# Designing an antibody Fv against SdhE

The target is the FAD assembly factor SdhE from Alphaproteobacteria. The site is mostly helical and mixes hydrophobic side chains with charged ones.

Target sequence: MTLDHMRLPGNRQAGGKMEEHEERLRKLRMRSWRRGIKEMDLILGPFSDSEIEAMSPADLDLYEVLLNENDQDLYPWITARFSGNHPGPEQFSALLDRVADFARDRLAKKN

Starting Fv: VH: EVQLQQSGPELVKPGASVKISCKASGYTSTNSKMNWMKQSPEKSLEWIGEIRTNTGSTTDNQKFKAKATLTVDKSSSTAYMQLKSLTSEDSAVYYCARDALKYWGQGTSVTVSS VL: DIVLTQSPASLAVSLGQRATISCRASESVSFGSIHFLQWYQQKPGQPPKVLIYAASKLASGVPARFSGSGSGTDFSLNIHPVEEDDIAMYFCQQDFSRPYTFGGGTKLEIK

Computed backbone of the complex, before any changes:
Amino acid sequence: MTLDHMRLPGNRQAGGKMEEHEERLRKLRMRSWRRGIKEMDLILGPFSDSEIEAMSPADLDLYEVLLNENDQDLYPWITARFSGNHPGPEQFSALLDRVADFARDRLAKKN
Amino acid sequence: EVQLQQSGPELVKPGASVKISCKASGYTSTNSKMNWMKQSPEKSLEWIGEIRTNTGSTTDNQKFKAKATLTVDKSSSTAYMQLKSLTSEDSAVYYCARDALKYWGQGTSVTVSS
Amino acid sequence: DIVLTQSPASLAVSLGQRATISCRASESVSFGSIHFLQWYQQKPGQPPKVLIYAASKLASGVPARFSGSGSGTDFSLNIHPVEEDDIAMYFCQQDFSRPYTFGGGTKLEIK
Repeated sequence: MTLDHMRLPGNRQAGGKMEEHEERLRKLRMRSWRRGIKEMDLILGPFSDSEIEAMSPADLDLYEVLLNENDQDLYPWITARFSGNHPGPEQFSALLDRVADFARDRLAKKN
Repeated sequence: EVQLQQSGPELVKPGASVKISCKASGYTSTNSKMNWMKQSPEKSLEWIGEIRTNTGSTTDNQKFKAKATLTVDKSSSTAYMQLKSLTSEDSAVYYCARDALKYWGQGTSVTVSS
Repeated sequence: DIVLTQSPASLAVSLGQRATISCRASESVSFGSIHFLQWYQQKPGQPPKVLIYAASKLASGVPARFSGSGSGTDFSLNIHPVEEDDIAMYFCQQDFSRPYTFGGGTKLEIK
């Protein structure tokens, strides 16, 4: 309680920034795991658990924009990359490559 | 458009090593994987392993882990496979391939003779 | 390792007829609707050439008389009508799980 009473607006900005970041990551992970297609859960969910914490702010913003796309578009954009094809908007191309590569490697790990 | 040029045939003695090259030309994306396969007359194709051309990171078929070493030279767009401690069972044609095994090199014949 | 069993090992077909080659996997090579199963043609002294990828998708430049079907563990390659240029070995290949594996091959001849 005493520490909370000592928090000034500017001081709260520093602490609030960290809490906002962690809450943002939690929400993005939830959006990644709760898709409209079961396979999309298994593609985006593990990716978000593993990869988004280390993303730059710009990459994280782009990931959030990607998650706004519906699964009927995302699914073929990502899964075509399993066969060496790269459809979808250019703005997402590198991110889609990264998501597909992660998913592909994860699926193939069982040796 | 994408072309894979492998090094020429090798005739080697048992116990020796050989290093096969695979040079890529044309469009080669930054996150591509180079795969290596073995084909002997009595057996189907066997996957040896893959190497990420941008990082050098490898994933090997356990069967070939002690036999084959995969490397890449990014500056020359060339992947290599070294086969060591050669025996007659290693006599085969070896292929490189990339882009989900869509593009294949012409093959490198390795003959191990006593 | 996933074992791919092709049948028949050898097939002789009259010009203009249908050739059907089967590939059975020891475990599923599918992730939802995505099938990690390819078909290759190989002529003597040449590397394999991809005909079909993702079980049923025709590779660029490959004639439409080649087709693929199947899912899970059971796959087929069809050639109709068979032409003289089709004399070759045919292989299925899975890249679902490492190590990636190939079928034993089917030799197609014209009778």

All structures and outcomes here come from computation, not experiment. Binder residues carry H: (heavy) or L: (light) and are numbered sequentially along each chain; target residues have no prefix. Each mutant is compared with the parent, the best design up to that point.

## The surface from Y75 to S83

H:A100T/L:S33T changes a CDR-H3 alanine lying against S83 and a CDR-L1 serine hydrogen-bonded to Y75. The modelled interface improves, and this mutant becomes the parent. Both threonines keep those contacts, so their extra bulk may simply make the fit snugger.

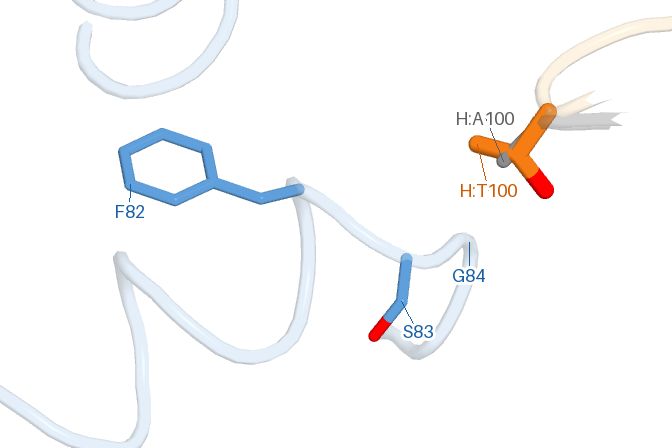
H:A100T beside F82, S83 and G84, with the old side chain gray, the new one orange and target residues blue. These views use one predicted model apiece and draw its polar contacts as dashes; the text follows the consensus of the predictions, so the two can differ.

L:I34N/L:F36Y alters two CDR-L1 residues: the isoleucine rests on Y75 and T79, the phenylalanine on F82 and R104. The mutant scores far below the parent and has no reliable docked structure. Both substitutions add polar groups where nonpolar ones packed, which may be costly.

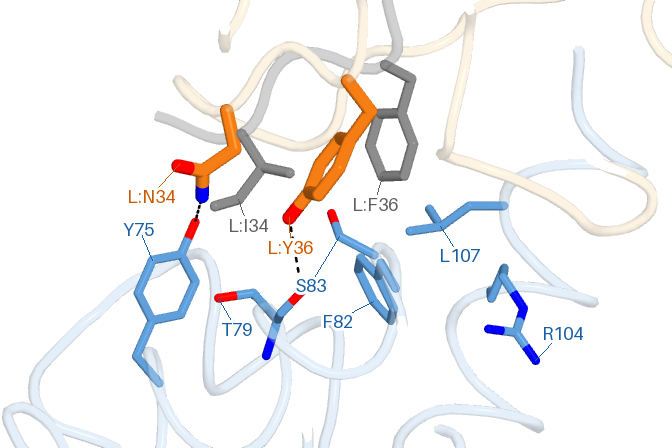
L:I34N/L:F36Y with Y75, T79, F82, S83, R104 and L107.

## The acidic pair D101 and D105

In the parent, H:K33 of CDR-H1 forms a salt bridge with D105, and H:R52 of CDR-H2 with both D101 and D105. H:K33S/H:R52I is predicted to weaken binding sharply. The Fv cannot be placed with confidence, plausibly because both aspartates lose these positive partners.

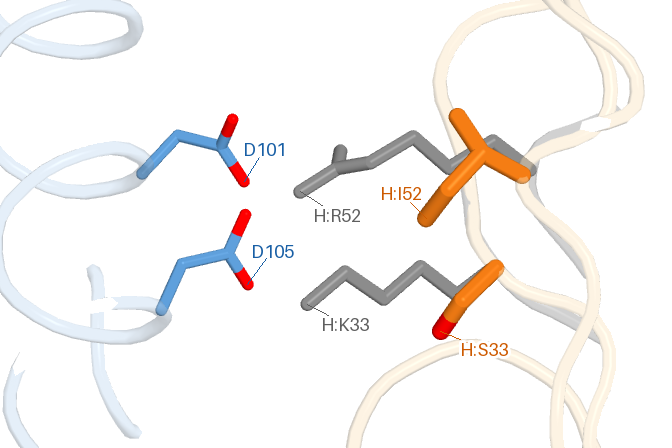
H:K33S/H:R52I laid onto the parent's pose, near D101 and D105.

## The rim around S83 and G84

H:K102G/L:Y53R replaces a CDR-H3 lysine that grazes S83 and G84 and a framework tyrosine that packs against S83. The modelled interface deteriorates badly, leaving no dependable pose. The lost ring could be responsible, as could glycine loosening the loop.

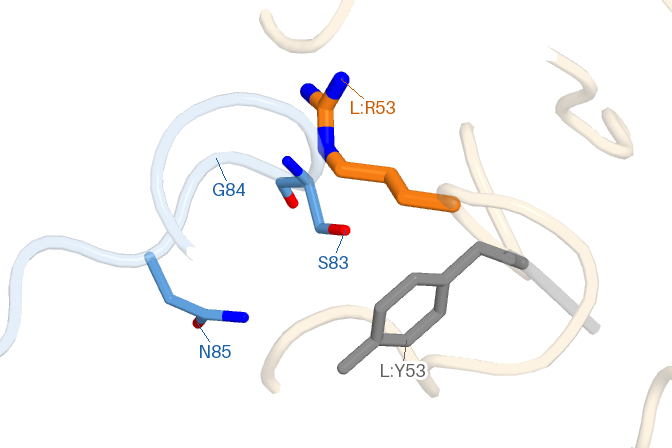
L:Y53R near S83, G84 and N85.

H:T30L/H:K102A changes the same lysine along with a CDR-H1 threonine that just reaches D97. It scores below the parent. Neither new residue holds a consistent contact, but the old contacts were so faint that they explain little.

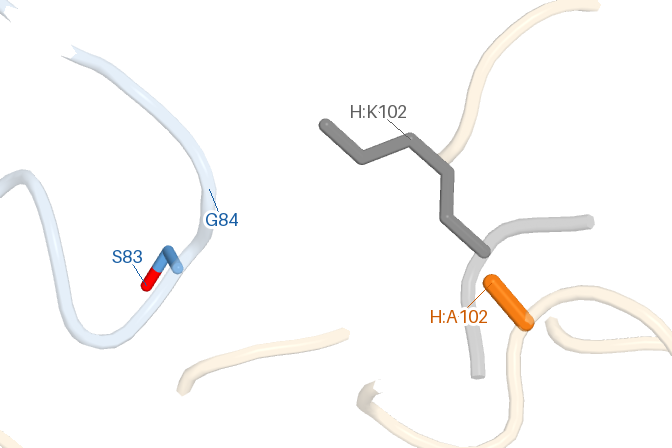
H:K102A beside S83 and G84.

## CDR-L3 and the target's C-terminal stretch

H:T100S/L:D95W involves the threonine on S83 and a CDR-L3 aspartate that holds R104 through a salt bridge and a backbone hydrogen bond. The pair is predicted to destabilize the complex severely, and docking becomes uncertain. Exchanging the charged partner of R104 for a bulky ring seems the larger disturbance, though the lost threonine methyl may also count.

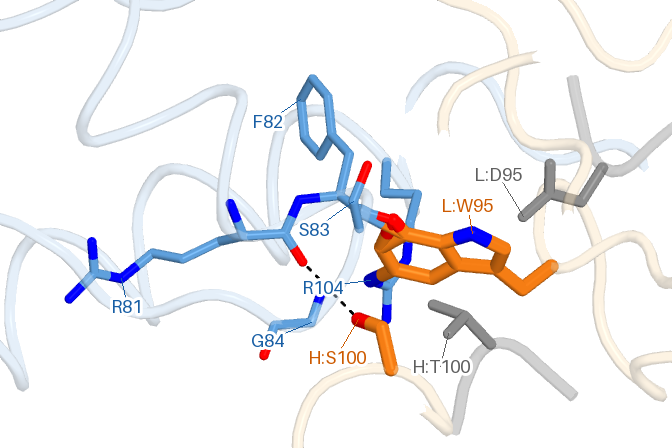
H:T100S/L:D95W with R81, F82, S83, G84 and R104.

H:K102H/L:S97D combines the lysine near S83 and G84 with a CDR-L3 serine that skims A108, K110 and N111. This mutant falls far below the parent, with no trustworthy pose. An aspartate near K110 might have seemed attractive, and the sparse contacts do not account for the drop.

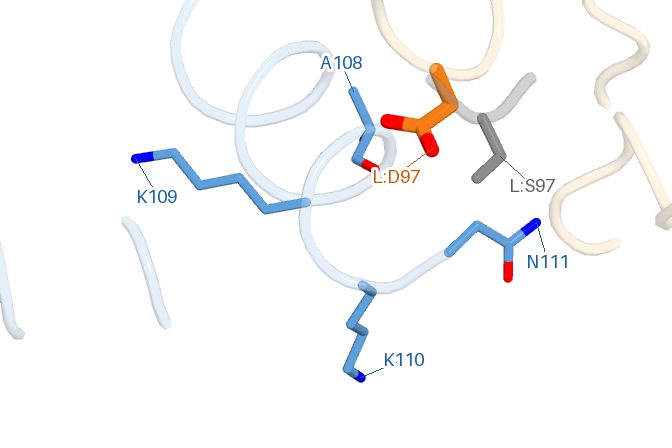
L:S97D near A108, K109, K110 and N111.

L:I34L/L:P99L targets the isoleucine on Y75 and T79 and a CDR-L3 proline in marginal contact with N111. Predicted binding is much weaker, and no convincing complex emerges. Leucine branches differently from isoleucine, and removing proline may reshape CDR-L3; either could disturb the fit.

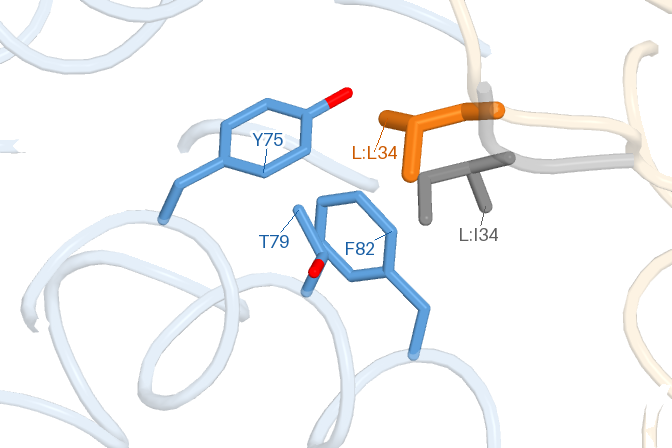
L:I34L beside Y75, T79 and F82.

H:L101F/L:R98Y changes a CDR-H3 leucine with no lasting target contact and a CDR-L3 arginine that pairs with D105, packs on A108 and bonds to it backbone to backbone. The mutant is predicted to stabilize the complex and is adopted as the parent. L:Y98 gives up the salt bridge but keeps the backbone bond and lies against both A108 and K109, while L:S97 now packs on A108. Broader packing probably compensates for the lost charge. H:F101 still has no steady contact, although it could help indirectly.

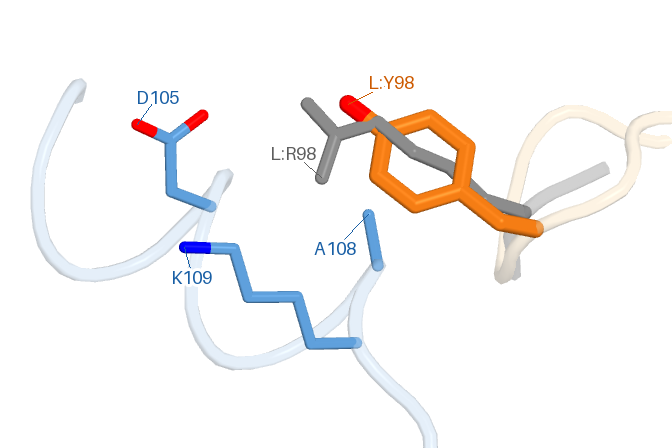
L:R98Y with D105, A108 and K109.

## CDR-L1 and CDR-L3 around L107

L:F36 now touches L107 as well as F82 and R104, and L:S97 sits on A108. With L:F36D/L:S97M, the modelled interface deteriorates greatly and the Fv's position is unresolved. Putting a short, charged side chain into a largely hydrophobic cluster is a likely cause, though the methionine cannot be cleared.

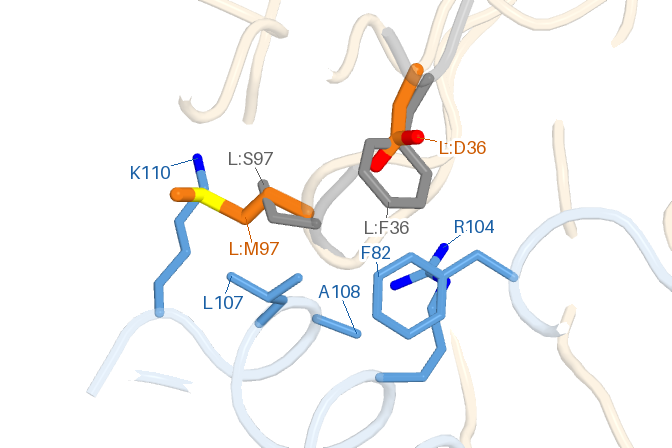
L:F36D/L:S97M laid onto the parent's pose, with F82, R104, L107, A108 and K110.

L:G32Q/L:S97L enlarges a CDR-L1 glycine that brushes E39 and Y75, together with the serine on A108. It scores well below the parent. The new residues do make contacts: L:Q32 packs on E39 and hydrogen-bonds to Y75, and L:L97 meets A108 and K110. However, L:F31 loses E39, L:T33 loses its backbone bond to Y75, and H:E50 comes close to the like-charged D105. The additions appear to displace more useful interactions.

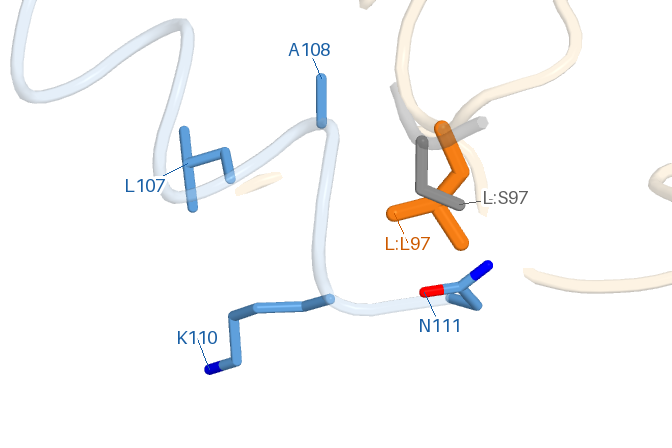
L:S97L beside L107, A108, K110 and N111.

L:F31R/L:G32K changes that glycine and the adjacent phenylalanine, which nestles against E39, L42, I43 and L107. A large loss of binding is predicted. The Fv adopts a different pose, with L:R31 on V65 and L:K32 against D61 but also near the positive R24. Losing the aromatic anchor probably helps dislodge the loop, and nearby E39 is evidently not enough to hold two positive charges there.

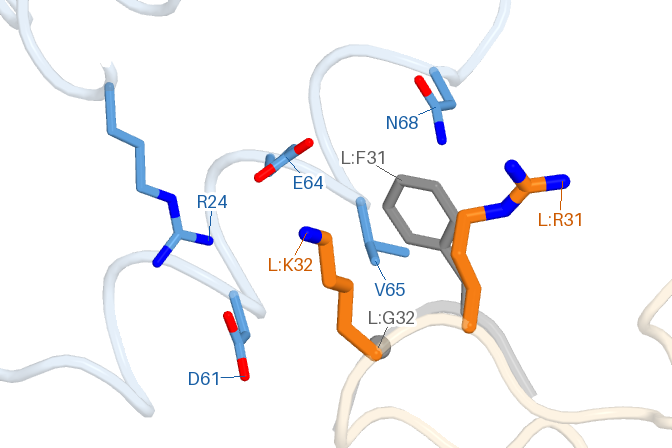
L:F31R/L:G32K with the parent laid onto the mutant's pose, near R24, D61, E64, V65 and N68.

L:I34V/L:S97R shortens the isoleucine, which in this parent packs on T79, and lengthens the serine on A108. The mutant is predicted to strengthen binding and takes over as the parent. L:V34 retains T79. L:R97 packs on K110 and hydrogen-bonds to the backbones of L107 and K110, and L:F96 gains contact with L107. Arginine can reach out and donate hydrogen bonds to backbone carbonyls, which aspartate, methionine and leucine side chains cannot. Valine, unlike asparagine or leucine, preserves isoleucine's branching next to the backbone. Either feature may contribute.

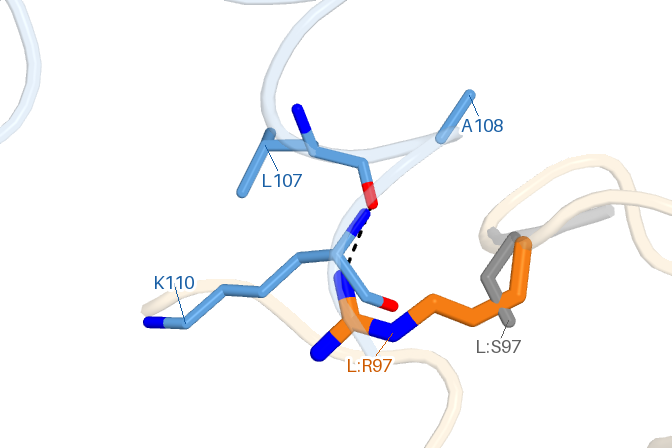
L:S97R with L107, A108 and K110.

## Aromatic contacts with F82, S83 and L107

L:F36Y/L:Y53E alters the rings on F82, R104 and L107 and on S83, respectively. The modelled interface deteriorates markedly. L:Y36 keeps F82 and R104 but not L107, and L:E53 hardly reaches S83. L:F96 also leaves L107, gaining a backbone hydrogen bond to R104. Thinner packing is the likely cost. Both mutants containing L:F36Y fare poorly, which casts suspicion on its hydroxyl without isolating it.

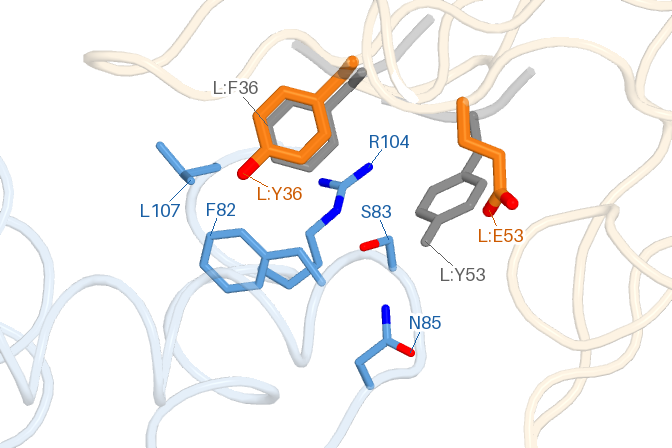
L:F36Y/L:Y53E with F82, S83, N85, R104 and L107.

L:Y53I/L:F96P replaces the tyrosine on S83 and the CDR-L3 phenylalanine on L107. The result ranks far beneath the parent. L:I53 still packs on S83, L:P96 makes a backbone bond with A108, and H:K33 pairs with D101. But the ring on L107 is gone, H:T100 loses S83, and L:R97 loses its bond to L107. Proline may be bending the loop away from its better contacts.

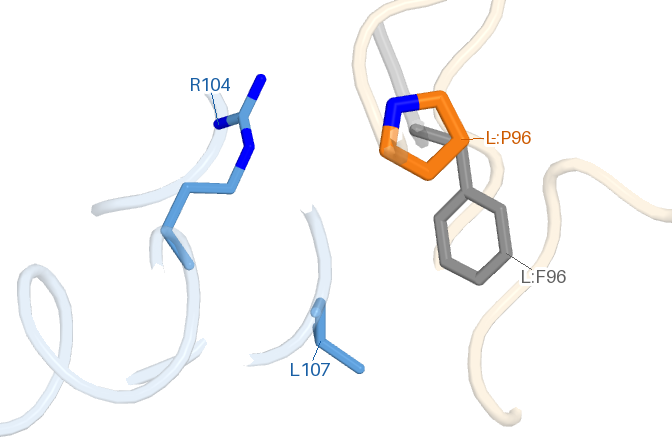
L:F96P, from L:Y53I/L:F96P, near R104 and L107.

H:K33S/L:F96P changes the same phenylalanine on L107 and a lysine that by now only grazes D101. It is predicted to destabilize the complex heavily and yields no credible pose. Each substitution has appeared in another poor mutant, so the blame cannot be divided.

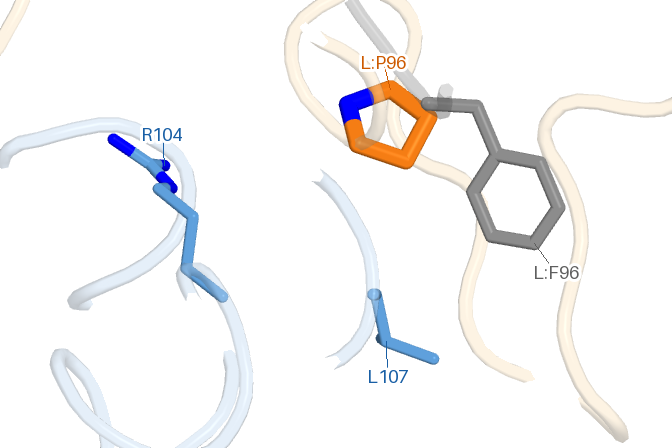
L:F96P, from H:K33S/L:F96P, near R104 and L107.

## What SdhE wants from a binder

The best design carries H:A100T/H:L101F/L:S33T/L:I34V/L:S97R/L:R98Y. It scores far above the starting Fv, and its interface is predicted with confidence.

Best design: VH: EVQLQQSGPELVKPGASVKISCKASGYTSTNSKMNWMKQSPEKSLEWIGEIRTNTGSTTDNQKFKAKATLTVDKSSSTAYMQLKSLTSEDSAVYYCARDTFKYWGQGTSVTVSS VL: DIVLTQSPASLAVSLGQRATISCRASESVSFGTVHFLQWYQQKPGQPPKVLIYAASKLASGVPARFSGSGSGTDFSLNIHPVEEDDIAMYFCQQDFRYPYTFGGGTKLEIK

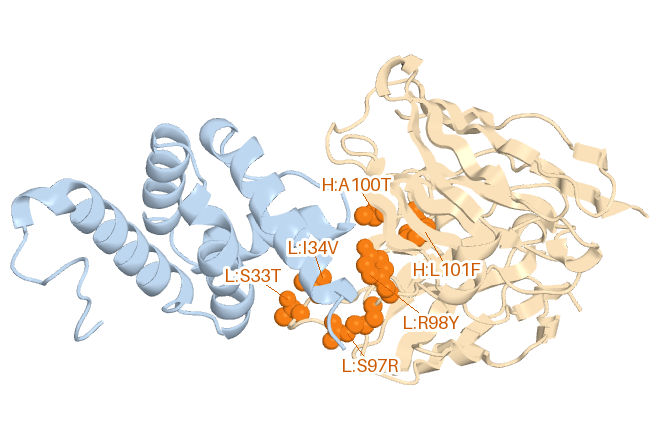
The whole complex, with the target pale blue, the binder pale orange and side chains that differ from the start as orange spheres.

Because substitutions always came in pairs, preferences at single positions are inferences. The predictions favor an aromatic core supplied by the light chain: phenylalanines at L:31, L:36 and L:96 converge on L107, with the first also covering E39, L42 and I43 and the second F82 and R104. Beside them, compact branched residues suit L:33, L:34 and H:100, which meet Y75, T79 and S83. Tyrosine at L:53 adds packing on S83.

Charge pairing is favored between H:R52 and D101 and D105, and between L:D95 and R104. Toward the target's C-terminus, the preferred combination is arginine at L:97, bonding to the backbone, and tyrosine at L:98, lying across A108 and K109.

The predictions argue against polar or charged replacements in the aromatic core, enlarging L:G32, and adding or removing proline in CDR-L3. Even lightly contacting residues such as H:K33 and H:K102 are best kept, since every mutant that changes them scores lower. A new contact appears to offer little when it displaces established packing or backbone bonds.